# Substitutions in an antibody Fv against UPF0102 protein CMK05_11400

The target was UPF0102 protein CMK05_11400 from Hyphomonadaceae: MPRGARQKAEAAGRFAEHYAEFILFLKGYRTLGRREKLPSGELDLVCRKGDLIVIVEVKKRKTFELGAEAVPASSWQRIGRAADLYLARGSGQYYNSDRRYDLFIVLPGLRFCHIHDAWRPDFPLTHG

The starting Fv, numbered sequentially along each chain, was: VH: EVQLVQSGAEVKKPGSSVKVSCKASGYTFSLYSISWVRQAPGQGLEWMGEIIPRYGITYYAQKFQGRVTITADESTSTAYMELSSLRSEDTAVYYCARPISGGRALIYWGQGTLVTVSS VL: NFMLTQPHSVSESPGKTVTISCTRSSGSIDNGYIQWYQQRPGSAPTTVIYRSEQRPSGVPDRFSGSIDSSSNSASLTISGLKTEDEADYYCQSADSSQNGLVFGGGTKLTVL

Computed backbone of the complex, before any changes:
Amino acid sequence: MPRGARQKAEAAGRFAEHYAEFILFLKGYRTLGRREKLPSGELDLVCRKGDLIVIVEVKKRKTFELGAEAVPASSWQRIGRAADLYLARGSGQYYNSDRRYDLFIVLPGLRFCHIHDAWRPDFPLTHG
Amino acid sequence: EVQLVQSGAEVKKPGSSVKVSCKASGYTFSLYSISWVRQAPGQGLEWMGEIIPRYGITYYAQKFQGRVTITADESTSTAYMELSSLRSEDTAVYYCARPISGGRALIYWGQGTLVTVSS
Amino acid sequence: NFMLTQPHSVSESPGKTVTISCTRSSGSIDNGYIQWYQQRPGSAPTTVIYRSEQRPSGVPDRFSGSIDSSSNSASLTISGLKTEDEADYYCQSADSSQNGLVFGGGTKLTVL
């Protein structure tokens, strides 16, 4: 990617994340972290709403369909591991909290789609 | 296979203490909290407290604050709940339980430990 | 700091459908997840619903969970009732203000 195009793409991504954070704030979310870089991956937004910790991946796309497909399962797995590391740091206050992994799609004209539970990690039953 | 195996039933006198153990296996012990939940005869489930072994952080229900102590020994993968100043109302089955990953649903339960407090 | 209120008992015939309610006393039911546990006599509880609507692997699909925001309540629905479903059922949520868990009072399901 040319240097100017990369800088423009990075600025667009930062704007999309700021827009998402603002909308989430209006919906009652409290931001705990932004653009958190962990060894296993990066977290766009870490939020709290009531009793939930909500990990929000932000994508800017031309259409809902392009946004909804933007995060493959392997990327969600890296996001999940990064969330584990992020919440394990500091006081550990939120380590045990219920988590939800959301996708926030920013669309043209400052439209958006906020998808709750966009990824659900598997939890096998215990044998016995 | 995740298992939580608790110590055996106990009979105690009022004013004494009891310490119930919960040995965990089949997972990395330090990565998950252990909650303690009790159930008096014919009654519902009552959360007592929990420990997050990685941090040694404990939380206690206000009703039990000052009487309950929850500890963990990572070397043996064992959690403990000690309840002091026992009363007859403390007669109950005591369970340890572990949540799902990244949540508060208690998906793994110990077999329960009956503690009987009688004079 | 809130309570979860359940009916004391419910009953229904085999093959029919029963719904057990769980009403949150303060704060929105939508602020957290609701878990449902089944407890048969003499046994430890087992999870039948977590994250308000998901079944652990091995739980029959006739068990379902739902949230009704307008009544500030959660429901466990069991369709095609079998005699083996006769048990006590508890709802549970986390209370982050107390850093703890809250259980409902429990519901005895009788299958007649």

Nothing here was measured in an experiment; the structures and binding outcomes are all computed predictions.

1. We began with light Y33D, in CDR-L1, and predicted binding deteriorated relative to the start. The tyrosine had rested against target Leu52, Asp98 and Arg100 and hydrogen-bonded to target Asp117. The variant could not be placed reliably on the target, so its contacts were unknown. Losing the ring and bringing a negative charge near those aspartates plausibly both hurt. The start remained the incumbent, our best design so far.

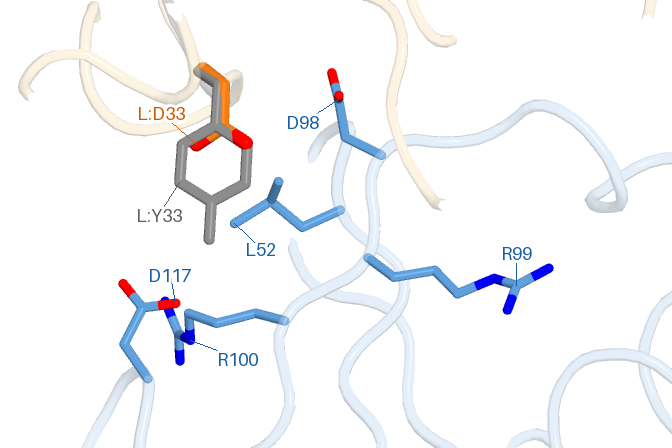
Light Y33D is overlaid on the earlier pose near target Leu52, Asp98, Arg100 and Asp117, with the old side chain gray, the new one orange and target residues blue. Here and below, any dashes link polar atoms that lie close in one sampled model; the discussion ignores those that don't recur across predictions.

2. The heavy Y55F substitution, in CDR-H2, boosted predicted affinity. Tyrosine had hydrogen-bonded to the backbone of target Ala88 and lain against Ala88 and Gly92. Phenylalanine gave up that bond but extended its packing to target Ser91 and Tyr95. The broader fit apparently mattered more than the hydroxyl, and this variant became the incumbent.

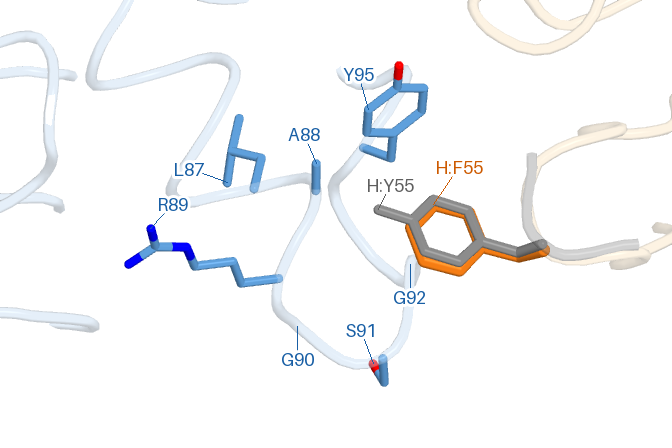
Heavy Y55F is shown with target Ala88, Ser91, Gly92 and Tyr95.

3. In modelled binding, heavy Y32L was neither a gain nor a loss. Neither side chain at this CDR-H1 position made lasting contact with the target, which probably explained the indifference. The incumbent kept its tyrosine.

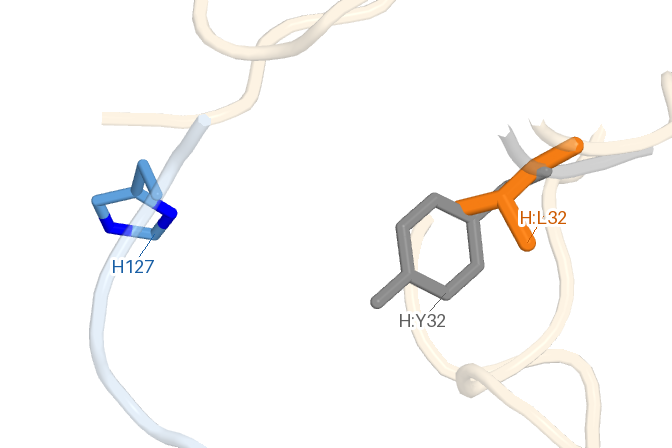
Heavy Y32L is shown with target His127.

4. The expected effect of heavy L31I, next door, was binding neither stronger nor weaker. Leucine had grazed target Tyr95, and isoleucine grazed Tyr95 and Asn96. Such faint contact seemed insensitive to where the side chain branched, and the substitution was not kept.

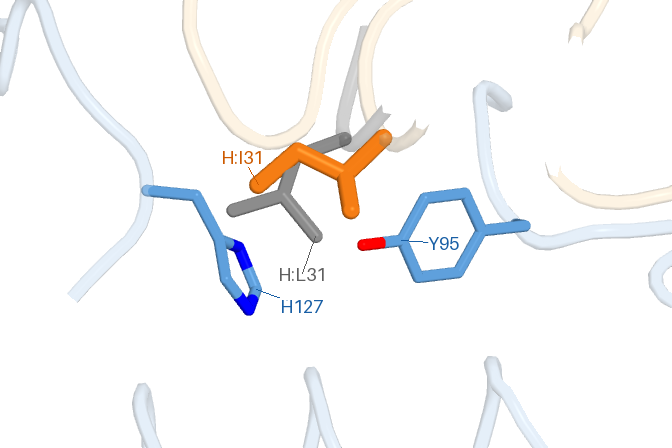
Heavy L31I is shown with target Tyr95 and His127.

5. The binder was next altered by light N31V, in CDR-L1, and its predicted grip loosened. Asparagine had sat against target Gly50, with a main-chain hydrogen bond to the backbone of target Asp51. Valine preserved both and added a backbone bond to target Leu52, so the contacts did not explain the loss. The incumbent stood.

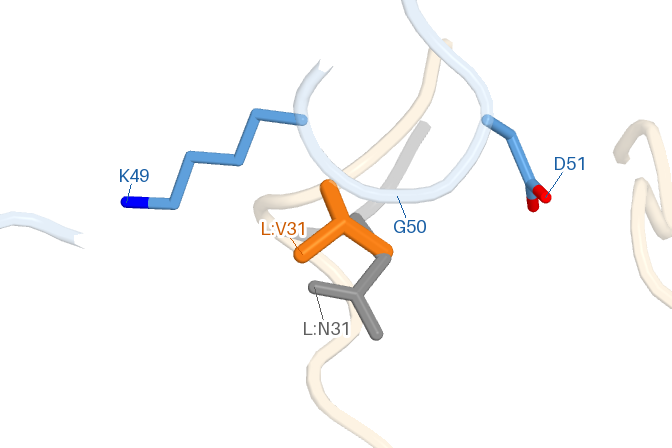
Light N31V is shown with target Lys49, Gly50 and Asp51.

6. After light N31S, the binder showed a loss in computed affinity relative to the incumbent. Serine retained the backbone bond to target Asp51 but no longer leaned on target Gly50, and the salt bridge from light Arg24 to Asp51 disappeared. Together with the valine result, this suggested that the backbone bond was not enough, and that asparagine's shape and polarity suited this loop. Asparagine stayed.

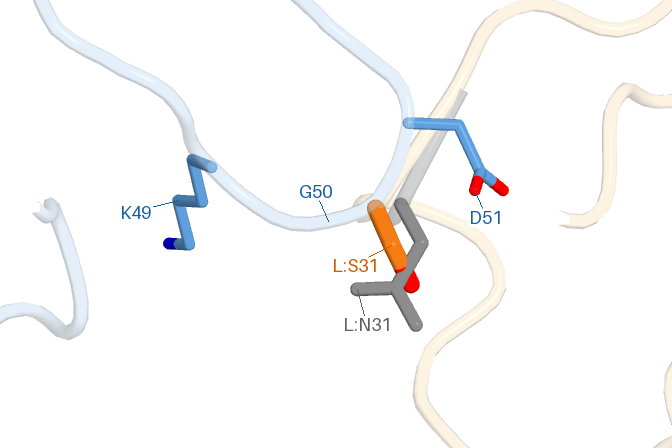
Light N31S is shown with target Lys49, Gly50 and Asp51.

7. Next came light G32V, and predicted binding persisted essentially unchanged. Glycine had only brushed target Asp51 and Leu52. Valine settled against Asp51, while neighboring light Asn31 gained contact with target Lys49. There was evidently room for a side chain but little reward for it, and valine was not adopted.

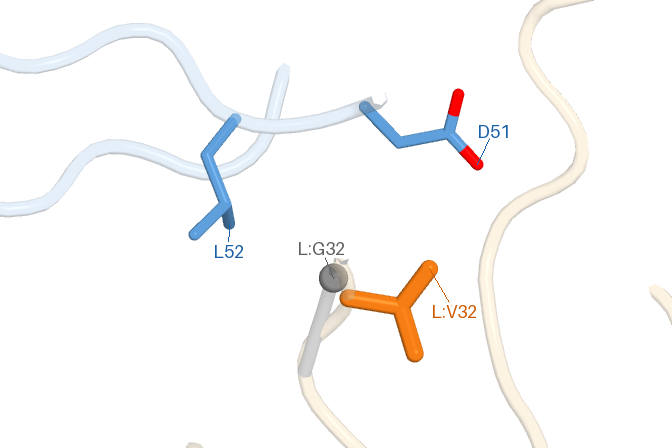
Light G32V is shown with target Asp51 and Leu52.

8. The light Q54E substitution, in CDR-L2, left predicted affinity about where it was. Glutamate lay against target Arg120, as glutamine had, and added a salt bridge to it. The cost of stripping water from the charges may have offset their attraction. The incumbent was retained.

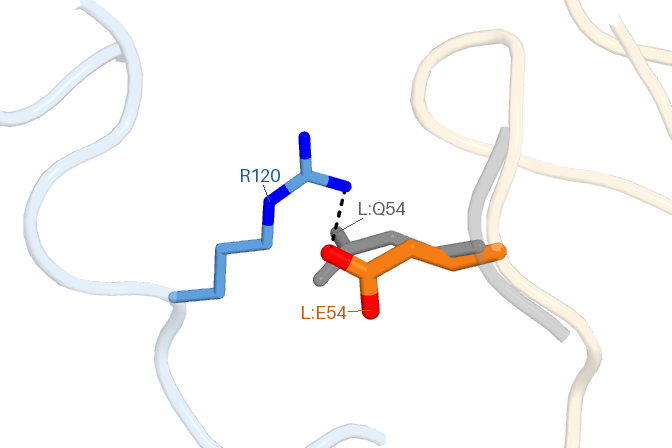
Light Q54E is shown with target Arg120.

9. In modelled binding, light G32Y/Q54E/S57R was a setback from the incumbent. Light Tyr32 pressed against target Gly50 and Asp51, light Glu54 again paired with target Arg120, and light Arg57 skimmed target Phe123, where serine had made no stable contact. Heavy Arg104 gained a bond to the backbone of target Asn96 and light Asn31 reached target Lys49, but light Arg24 lost its bridge to target Asp51. Since Q54E alone had been neutral, suspicion fell on the other substitutions or the combination. None was kept.

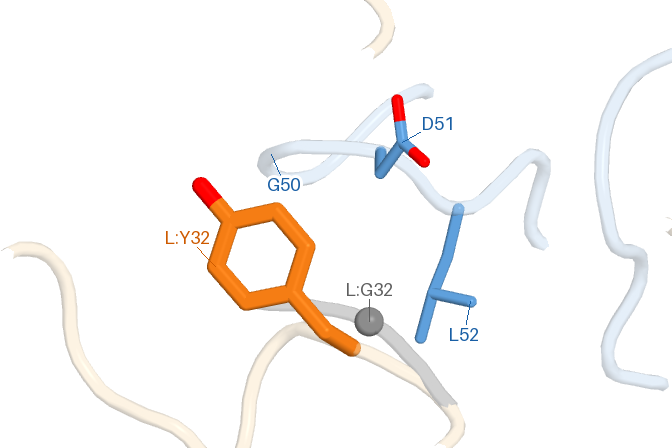
Light G32Y is shown with target Gly50, Asp51 and Leu52.

10. The expected effect of heavy S101K, in CDR-H3, was stronger binding. Serine had not engaged the target consistently, whereas lysine formed a salt bridge with target Asp84 and lay against target Phe123. Its long hydrocarbon stem and charged tip probably supplied reach that serine lacked. This variant became the incumbent.

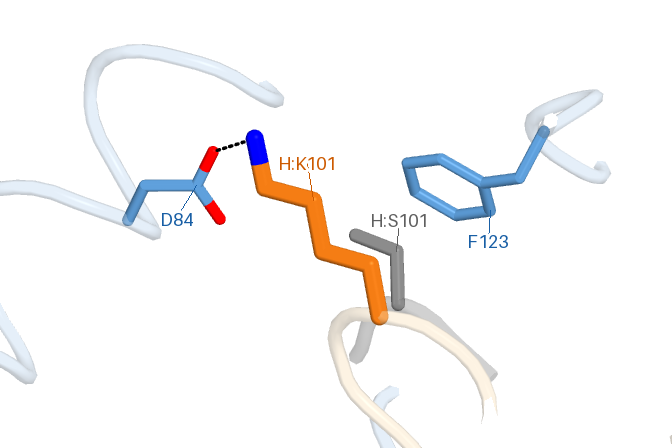
Heavy S101K is shown with target Asp84 and Phe123.

11. The binder was then altered by light N31H/A94K/D95K, and its computed hold weakened. Histidine kept asparagine's contacts. In CDR-L3, the like-charge pairing of light Asp95 with target Asp51 was gone, yet neither lysine made more than glancing contact. Despite gains elsewhere, heavy Phe55 slipped off target Ser91 and Gly92, and heavy Arg54 off target Tyr95. The Fv may have shifted, but no single substitution could be blamed, and all were dropped.

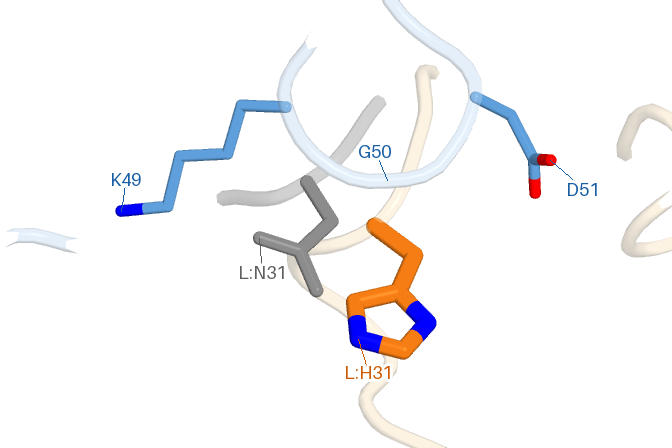
Light N31H is shown with target Lys49, Gly50 and Asp51.

12. After heavy S33A/P99H together with light Y50G, the binder showed a gain in predicted affinity. Heavy Ala33, like serine before it, hardly met target Asn96. Heavy His99 in CDR-H3 packed against Asn96 and hydrogen-bonded to it, where proline had made no lasting contact. In the light framework, Tyr50 had rested on target Leu125, while glycine merely grazed target Phe123. Heavy Ile100 and Ala105 now met Phe123, and Ile100 also reached target Pro124. In exchange, heavy Lys101 left Phe123, heavy Arg54 left target Tyr95, and heavy Gly102 lost its backbone bond to target Arg99. Removing the ring may have let CDR-H3 repack, although the credit could not be divided. All three substitutions entered the incumbent.

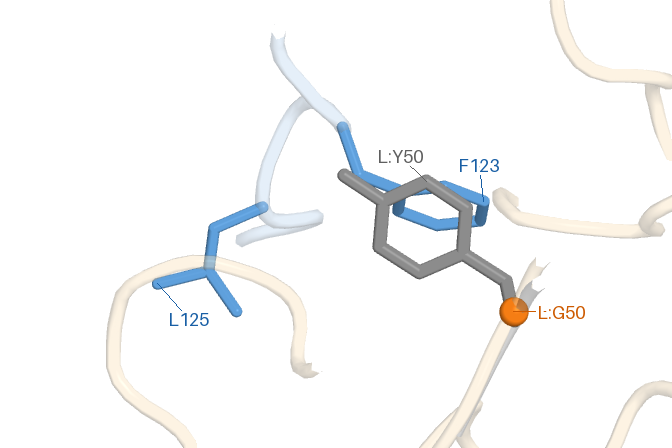
Light Y50G is shown with target Phe123 and Leu125.

13. The heavy F55H substitution made no clear difference to predicted affinity. Histidine kept phenylalanine's packing against target Ala88, Ser91, Gly92 and Tyr95 and restored the bond to the Ala88 backbone, while heavy Ile107 lost touch with target Thr126. As in step 2, broad ring contact seemed to count for more than that bond. Phenylalanine stayed.

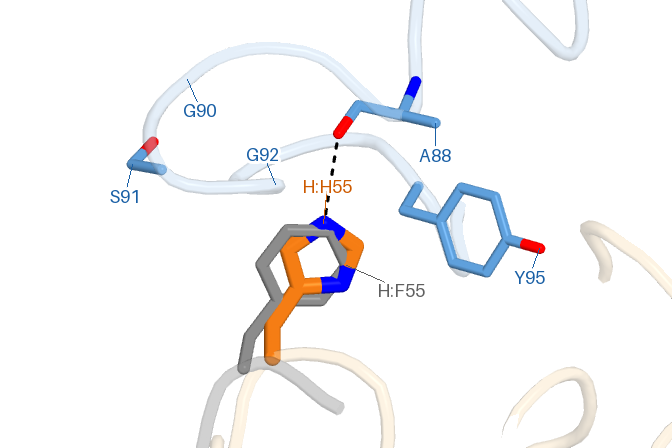
Heavy F55H is shown with target Ala88, Ser91, Gly92 and Tyr95.

14. In modelled binding, heavy G103Y/I107Y together with light N31Q fell far behind the incumbent. Heavy Tyr103 pressed on target Asp98 and Phe123, where glycine had skirted target Asn96 through Asp98. Heavy Tyr107 kept isoleucine's contact with Phe123 but traded target Thr126 for Pro124. Light Gln31 lost both the packing against target Gly50 and the backbone bond to target Asp51. New bonds formed to the backbone of target Arg99, but heavy Arg104, heavy Ala105 and light Tyr33 each lost packing. Crowding in CDR-H3, a dislodged CDR-L1, or both could have been responsible, and the set was discarded.

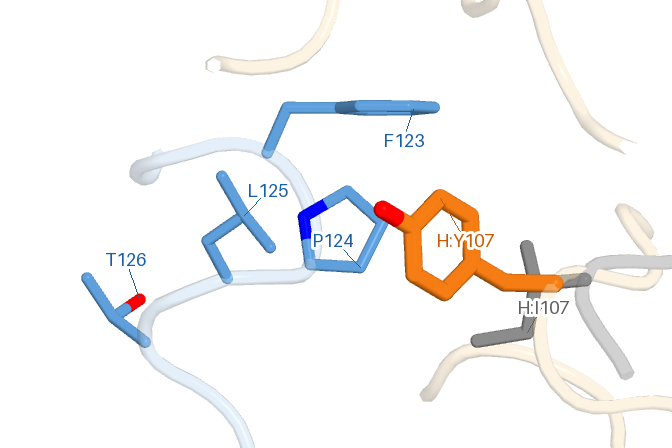
Heavy I107Y is shown with target Phe123, Pro124, Leu125 and Thr126.

The best design came from step 12, carried heavy S33A/Y55F/P99H/S101K and light Y50G, and was predicted to bind far better than the start, with a confidently modelled interface: VH: EVQLVQSGAEVKKPGSSVKVSCKASGYTFSLYAISWVRQAPGQGLEWMGEIIPRFGITYYAQKFQGRVTITADESTSTAYMELSSLRSEDTAVYYCARHIKGGRALIYWGQGTLVTVSS VL: NFMLTQPHSVSESPGKTVTISCTRSSGSIDNGYIQWYQQRPGSAPTTVIGRSEQRPSGVPDRFSGSIDSSSNSASLTISGLKTEDEADYYCQSADSSQNGLVFGGGTKLTVL

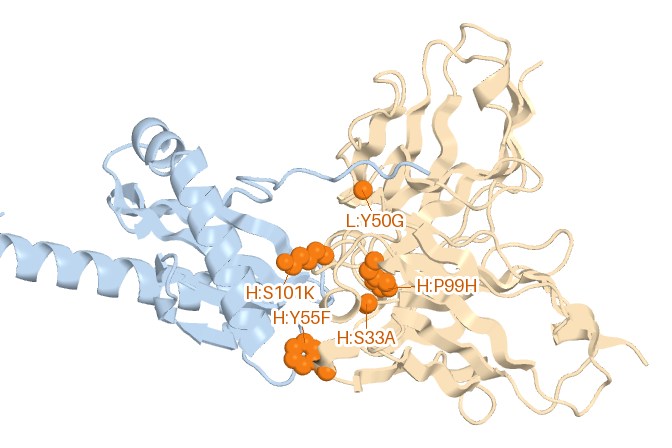
The final complex is shown with the target pale blue, the binder pale orange and side chains that differ from the start as orange spheres.

On the heavy chain, the predictions favored a compact ring, phenylalanine or histidine, at position 55, spread across target Ala88, Ser91, Gly92 and Tyr95. The favored design also placed nonpolar heavy Ile100, Ala105 and Ile107 around target Phe123 and offered target Asn96 hydrogen bonds from heavy Glu50 and His99. That histidine was tested only alongside small residues at heavy 33 and light 50. Lysine was preferred to serine at heavy 101, although its salt bridge was not among the final contacts.

On the light chain, the predictions favored keeping Asn31 against target Gly50 and Asp51, and the aromatic, hydrogen-bonding Tyr33 against target Leu52, Asp98, Arg100 and Asp117. They gave no clear reward for valine at light 32 or another salt bridge to target Arg120. They argued against aspartate at light 33, against replacing light Asn31 and, less certainly, against bulky rings at heavy 103 and 107.